# Side-chain swaps in a minibinder for a Kineothrix hydrolase-like protein

The target is the L-2-amino-thiazoline-4-carboxylic acid hydrolase-like protein from Kineothrix alysoides.

Target sequence: MQAGERLLTMISSVDDRGNTAIRQHLNQNLLPMISCYQVMQENGVPKDEARTFIVGVMHAHVQKAGRIFQRLSRLPFFYSLFCALCQKVMDRNYPNIGWDVHWLQKDEEKIAFDCRACVYRDTTALFGCPELCQHFCENDVLVYGTLRPKVSFIRTKTLAAGDDYCDFRFLNGKKYQ

Starting minibinder: GISLKDIALMVRVAAKSKGKRETLAVFEDVYEQARYEPATTPEGEVEMKRGLKELLEVLEEEMEKLRRELA

Folding the sequences together gives this model.
Amino acid sequence: MQAGERLLTMISSVDDRGNTAIRQHLNQNLLPMISCYQVMQENGVPKDEARTFIVGVMHAHVQKAGRIFQRLSRLPFFYSLFCALCQKVMDRNYPNIGWDVHWLQKDEEKIAFDCRACVYRDTTALFGCPELCQHFCENDVLVYGTLRPKVSFIRTKTLAAGDDYCDFRFLNGKKYQ
Amino acid sequence: GISLKDIALMVRVAAKSKGKRETLAVFEDVYEQARYEPATTPEGEVEMKRGLKELLEVLEEEMEKLRRELA
């Protein structure tokens, strides 16, 4: 089975909600991983082995970005830079039609928002592989976890785990010891 | 969460800050890390490759500007 043929079919049929950012998440991350995961199982790879392989590929990509971001976090004013740009970046990459973002705080003490929807949860459920969603959520930990002590990322609830929302918190290391 | 494109945006904004010598040193570290990431990337890493190219180009531009300002 060719994952590429399956991927092209998925791309042509999946609803991107008329949104360029959602289309990028679907076409460049979600659908490639899902199609590969499905084809592996259809070719007799046990589910746990297919999942482990997909998780390995997914996390390797994110860890590269994490290592780069960690180096940038050495800037002495990094929290202020991160705080100044975070909402613009979130609005561009995670539009409300896909993630239903509720901003709670954005100042020199912390950044706090909740996501009450998630394209990753919706899409993995749609294709019968909800067990993959948690691994996409782990990507956030792999990237933002590199930013300590300047920025402490905390998330205690996820939609993937069955909570009502994902609770994103980024604490300024200079204010929280 | 954050993409290499977002990191490039952060680089452009950071380049305008005070402390240009310290900023240049950090940019040099980021550049070395980004340039020497392992070449063996999975076939499905098209966005990663594009993002790395863009980030390296932005770093080269901003480091050149800072070097001229500090000369």

Every structure and outcome here is a computed view of the interface, and none comes from a laboratory measurement.

## Candidate 1

Problem: State how the binder swaps I2Y and R50H alter the interaction with the target.

Solution: The predicted interaction is essentially unaltered. In the binder's opening loop, Y2 keeps isoleucine's contacts with target F69 and Y144, reaches F82 and V89, and adds a backbone hydrogen bond to Y144. Position 50, in helix 3, has no lasting contact either way. The added contacts bring no evident benefit, so the starting design remains the current lead.

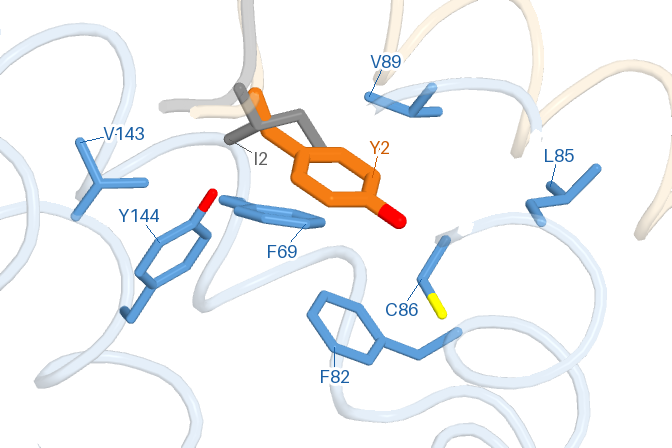
I2Y near target F69, F82, V89 and Y144, with the old side chain gray, the new one orange and target residues blue. The close-ups each come from a single predicted structure, whose polar contacts are dashed; the discussion ignores those that don't recur across predictions.

## Candidate 2

Problem: True or false: the I7Y, S17M, G44M variant binds less tightly than the current lead.

Solution: True; it is predicted to bind far less tightly. In the lead, I7 of helix 1 rests against target I68 and F69, while loop residues S17 and G44 meet target F77 and graze H61, respectively. The variant cannot be placed reliably. Tyrosine may crowd the I7 site, but any of these swaps could be responsible.

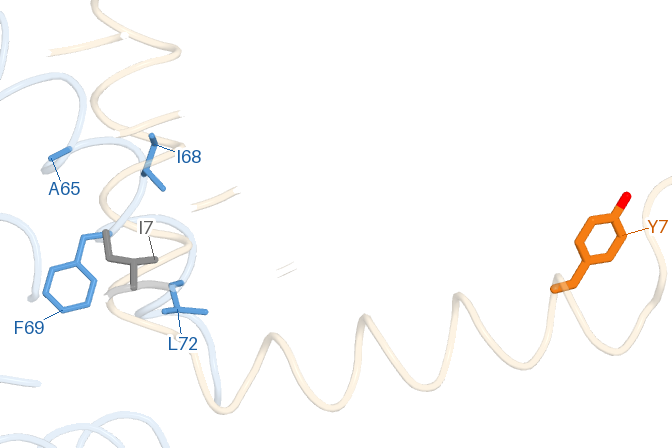
I7Y laid onto the earlier design's pose, beside target A65, I68, F69 and L72.

## Candidate 3

Problem: Could V13I with S17E weaken the interaction?

Solution: Yes, the prediction is a large weakening. Binder V13, in helix 1, originally touches target L81 and L85, and binder S17 touches F77. No dependable arrangement emerges afterward. Extra bulk or a new charge may suit this nonpolar patch poorly.

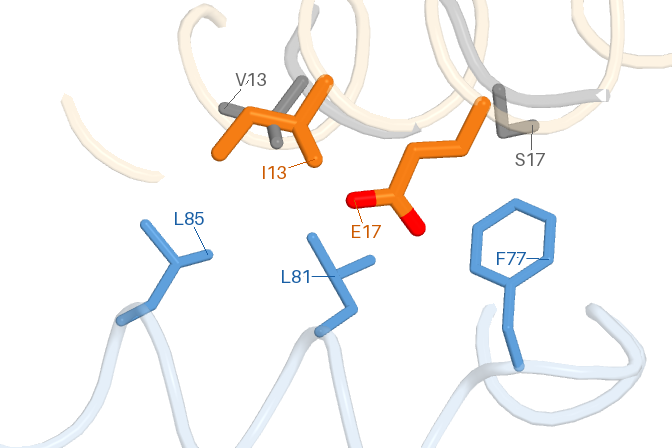
V13I and S17E with target F77, L81 and L85.

## Candidate 4

Problem: State how S17Q and E37R alter the interaction.

Solution: The modelled interaction is greatly diminished. Binder Q17 loses target F77. In helix 2, E37 lies against target K64 and I68 and forms a salt bridge with R67; R37 instead meets target F53 and the backbone of E49. The binder shifts, losing hydrogen bonds to target R71 and K64. Repulsion between arginine and this basic stretch may contribute.

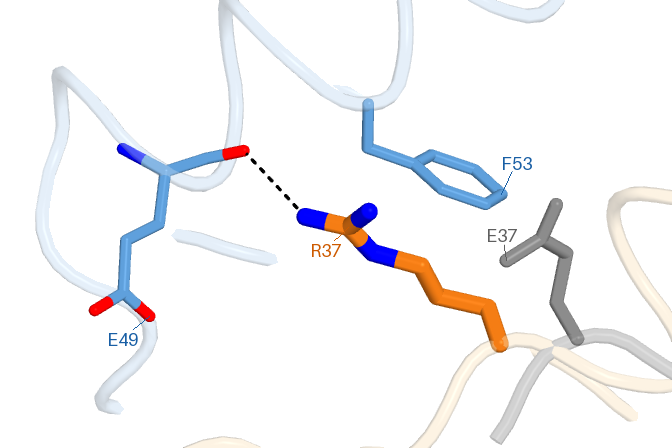
E37R near target E49 and F53, with the old binder laid onto the new pose.

## Candidate 5

Problem: True or false: the L4M, D29E, E37P variant binds less tightly than the current lead.

Solution: False; predicted binding is roughly equal, and the lead stays. M4, in helix 1, adds target I68 to its A65 contact, and E29, in helix 2, preserves the salt bridge to target R74. Binder P37 gives up the bridge to target R67, and hydrogen bonds to R71 and K64 disappear. Gains may offset losses, but the R67 bridge appears dispensable here.

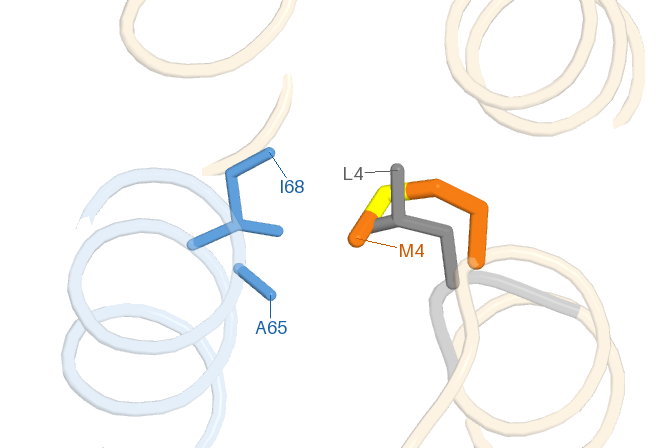
L4M beside target A65 and I68.

## Candidate 6

Problem: Could G1M with T23V weaken the interaction?

Solution: Unlikely; the pair is expected to strengthen it, and this becomes the current lead. Where glycine offers only backbone, binder M1 lays a side chain against target V62, N139 and V143, keeping the hydrogen bond to Y94 but losing that to D140. V23, in helix 2, retains target L75 and adds F77. Both swaps extend nonpolar packing, so either may supply the gain.

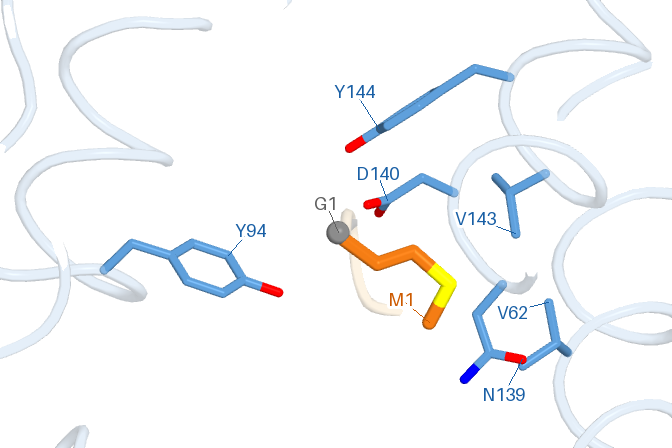
G1M among target V62, Y94, N139, D140 and V143.

## Candidate 7

Problem: State how M1G and P38W alter the interaction.

Solution: The computed interaction is sharply diminished, with no trustworthy placement. Glycine removes the side chain that meets target V62, N139 and V143. Tryptophan replaces a helix 2 proline whose backbone bonds to target K64. Since the starting design docks with G1, that reversal alone seems an incomplete explanation.

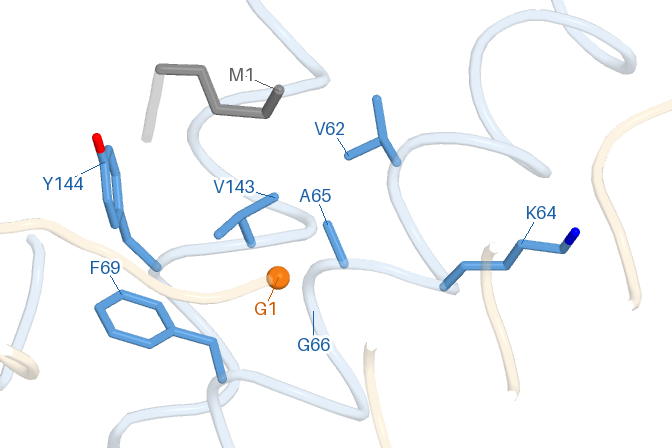
M1G laid onto the earlier design's pose, near target V62, V143 and Y144.

## Candidate 8

Problem: True or false: the D6L, L55S variant binds less tightly than the current lead.

Solution: True; predicted binding is far weaker. D6, in helix 1, touches target V89, pairs with R92 and hydrogen-bonds to N93. L6 instead sits against target F69 and F82, while binder I2 loses F69 and binder M1 loses Y94 and V143. Leucine may be displacing the opening loop from its site. In helix 3, S55 also gives up target I68.

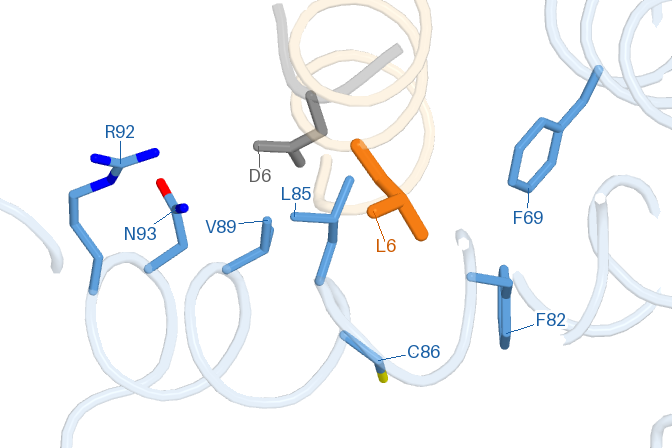
D6L with target F69, F82, V89, R92 and N93.

## Candidate 9

Problem: Could D6L, V23W and M48L weaken the interaction?

Solution: Yes, they are predicted to weaken it greatly. Binder W23 trades target L75 for P76 while keeping F77, and L48, in helix 3, still touches target H61. Binder L6 again moves onto target F69 and F82, and the opening loop loses the same contacts. This repetition with L55 intact points toward D6L, without isolating it.

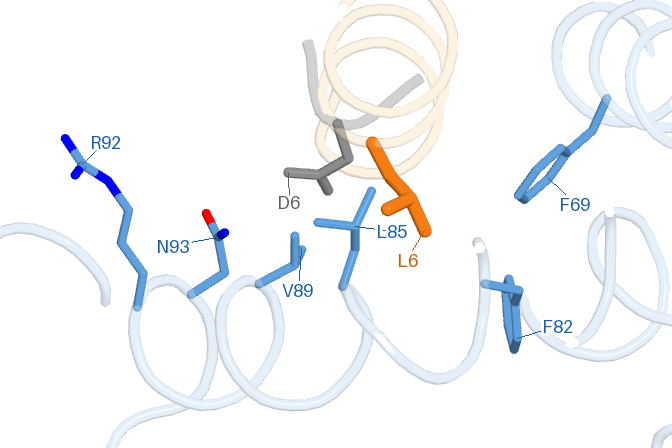
D6L amid target F69, F82, L85, V89 and R92.

## Candidate 10

Problem: State how M10R and E37A alter the interaction.

Solution: The predicted interaction is severely diminished, and the binder's position becomes uncertain. M10, in helix 1, normally fills a pocket of target F69, L72, F78, L81, F82 and L85. Burying arginine's charge there is probably costly, although E37A also removes the binder's partner for target R67.

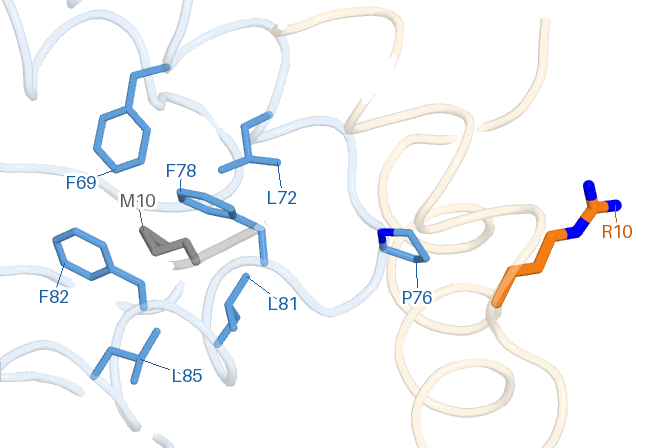
M10R laid onto the earlier design's pose, among target F69, L72, F78, L81, F82 and L85.

## Candidate 11

Problem: True or false: the K5E, M10F, L52Y variant binds less tightly than the current lead.

Solution: False; it is predicted to bind more tightly, and all three swaps carry forward. Binder F10 meets the same pocket residues as methionine, with a rigid ring that plausibly suits the aromatic lining. E5, in helix 1, forms a salt bridge with target R92, where lysine has no steady partner. In helix 3, Y52 settles against target I68, which leucine only brushes. Their contributions cannot be separated.

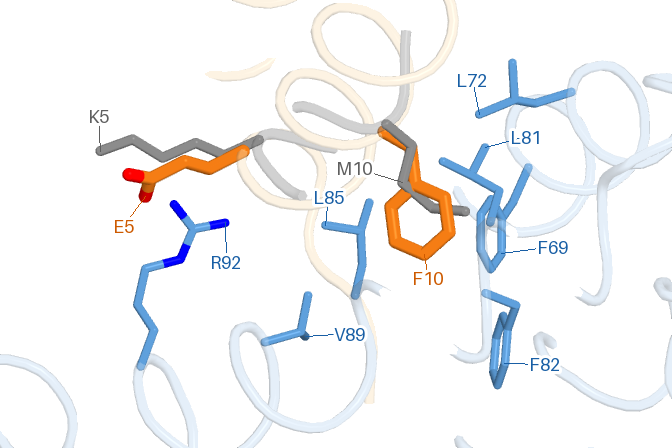
M10F and K5E with target F69, L72, L81, F82, L85 and R92.

## Candidate 12

Problem: Could M1R, I7T and V30I weaken the interaction?

Solution: Yes, weaker binding is expected. Binder R1 keeps the backbone bond to target Y94 but loses methionine's packing. The smaller, more polar T7 holds target F69 and releases I68. I30, in helix 2, retains target R71 and L72, so lost packing at positions 1 and 7 is the likelier cause.

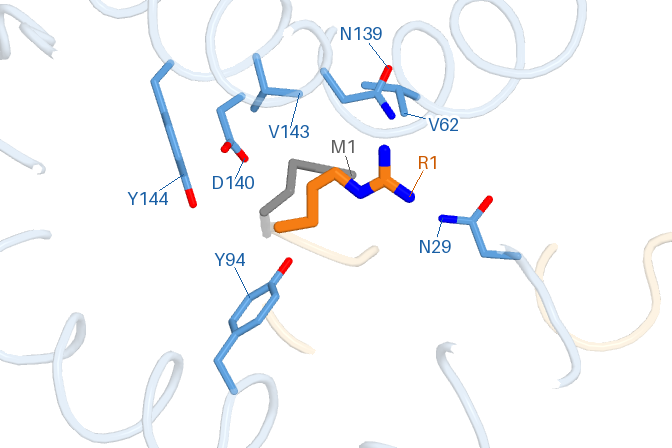
M1R near target V62, Y94, N139 and V143.

## Candidate 13

Problem: State how E5K, I7H and E45R alter the interaction.

Solution: The modelled interaction is greatly diminished, leaving no credible docked arrangement. The swaps replace the binder's acid facing target R92, its nonpolar contact with I68 and F69, and a loop glutamate bonded to H61. Position 7 may dislike polar groups, though both charge reversals cloud that inference.

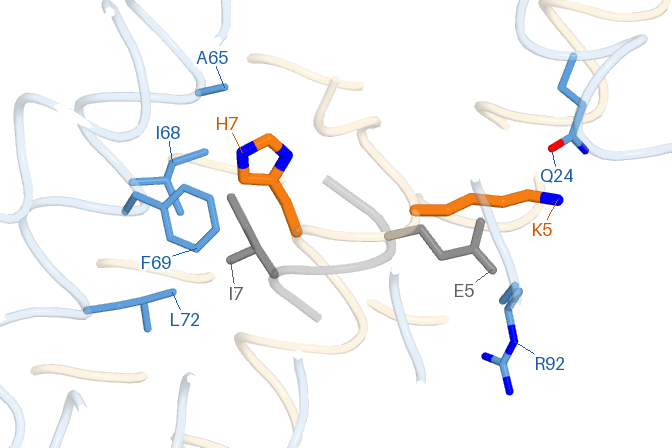
I7H and E5K with target I68, F69, L72 and R92.

## Candidate 14

Problem: True or false: the L4F, F10L, V13I variant binds less tightly than the current lead.

Solution: True; computed binding is weaker. Binder F4 gains target K64 and I68, but L10 no longer reaches target F78 or F82. Binder I13 leaves target L81 and L85 for K88, and binder A14, S17 and V23 all lose target F77. An underfilled pocket and a loosened rim could explain the decline.

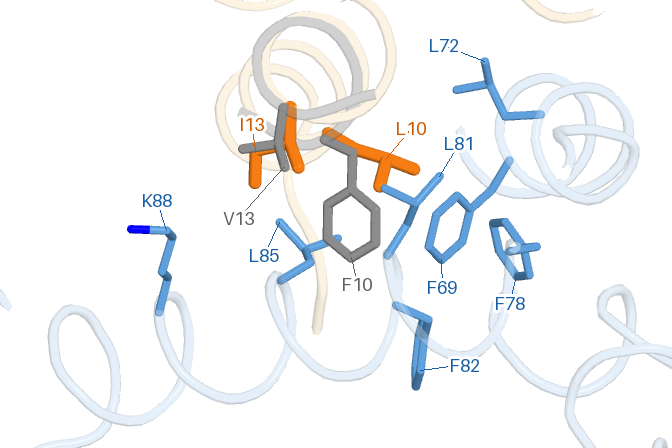
F10L and V13I beside target F78, L81, F82, L85 and K88.

## Candidate 15

Problem: Could M1L with A34E weaken the interaction?

Solution: Yes, a weakening is predicted. Binder L1 exchanges target V62 for Y144. In helix 2, E34 keeps alanine's contact with target I68 and gains salt bridges to K64 and R67, but neighbouring binder Q33 loses its packing against R67 and I68. The new charge pairs apparently fail to repay the disturbed fit.

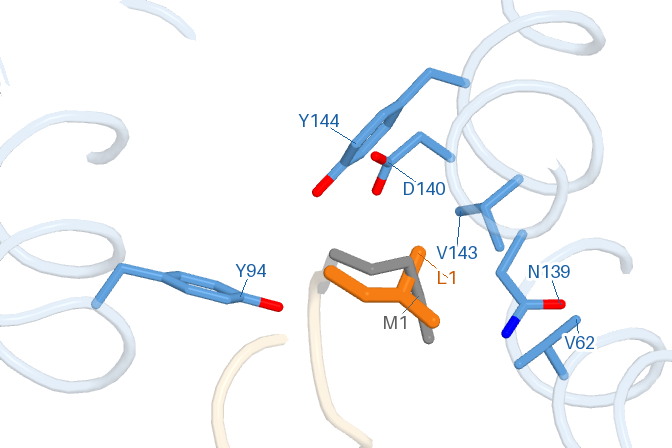
M1L among target V62, Y94, N139, V143 and Y144.

## Candidate 16

Problem: State how Q33P and E37V alter the interaction.

Solution: The predicted interaction is much diminished, with no reliable binding geometry. Binder Q33 ordinarily lies along target R67, I68 and R71, hydrogen-bonding to R71, while binder E37 pairs with R67. Neither replacement side chain can make those polar links, and proline may also distort helix 2.

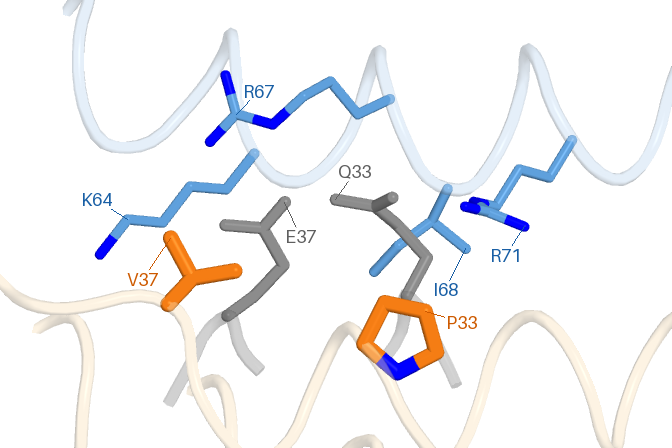
E37V and Q33P with target K64, R67, I68 and R71.

## Candidate 17

Problem: True or false: the I2Y, E5K, D6I variant binds less tightly than the current lead.

Solution: False; modelled binding is about equal, so the lead is unchanged. Binder K5 and I6 lose the salt bridges to target R92, and I6 loses N93 while staying on V89. Binder Y2 gains target N139, V143 and a hydrogen bond to D140, as binder M1 loses its packing. Tyrosine may compensate; in any case, the R92 bridges are not essential here.

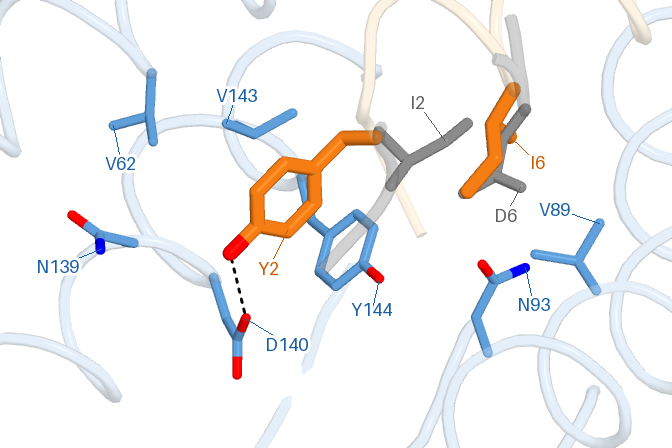
I2Y and D6I near target V89, N93, N139, D140 and Y144.

## Candidate 18

Problem: Could G19R with P38Y weaken the interaction?

Solution: Unlikely; they are predicted to strengthen it, and both join the current lead. Binder R19, in the loop after helix 1, reaches target P76, where glycine makes no lasting contact. Neither P38 nor Y38 steadily touches the target, but adjacent binder E37 gains a salt bridge to target K64. Any contribution from Y38 is presumably indirect.

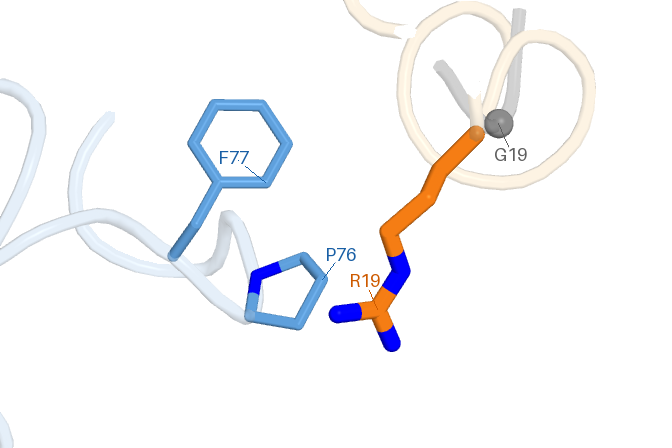
G19R beside target P76 and F77.

## What the target wants

The best design overall is candidate 18, carrying G1M, K5E, M10F, G19R, T23V, P38Y and L52Y. Its interface is confidently modelled, and it is predicted to bind far better than the start.

Final sequence: MISLEDIALFVRVAAKSKRKREVLAVFEDVYEQARYEYATTPEGEVEMKRGYKELLEVLEEEMEKLRRELA

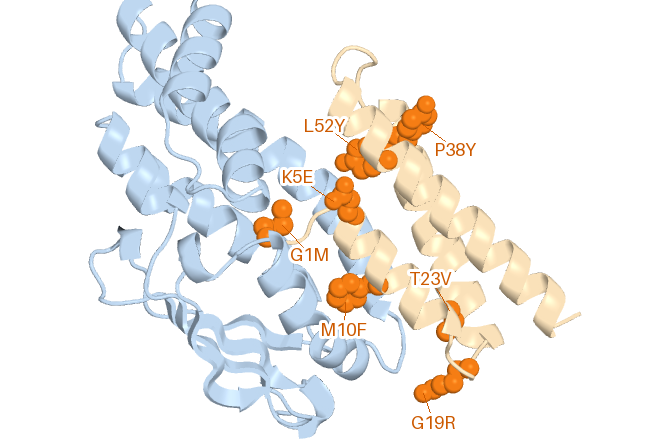
The final complex, with the target pale blue, the binder pale orange and side chains that differ from the start as orange spheres.

The predictions favor a large nonpolar side chain at binder position 10, with phenylalanine filling the pocket around target F69, F78 and F82. Nearby, they favor binder I7 against target I68 and F69, and binder M1 against target V62 and V143. Binder V23 and R19 cover the target's L75 to F77 loop, binder Y52 rests on target I68, and binder Q33 and E37 offer polar partners to target K64, R67 and R71.

Because every swap comes with others, the cautions are inferences. The predictions disfavor arginine or leucine at binder position 10, polar replacements at 7, larger residues at 13 and 17, proline at 33, and leucine at 6, although isoleucine there is tolerated in one combination. Overall, they favor extending nonpolar packing while preserving the existing fit, and extra salt bridges do not guarantee a gain.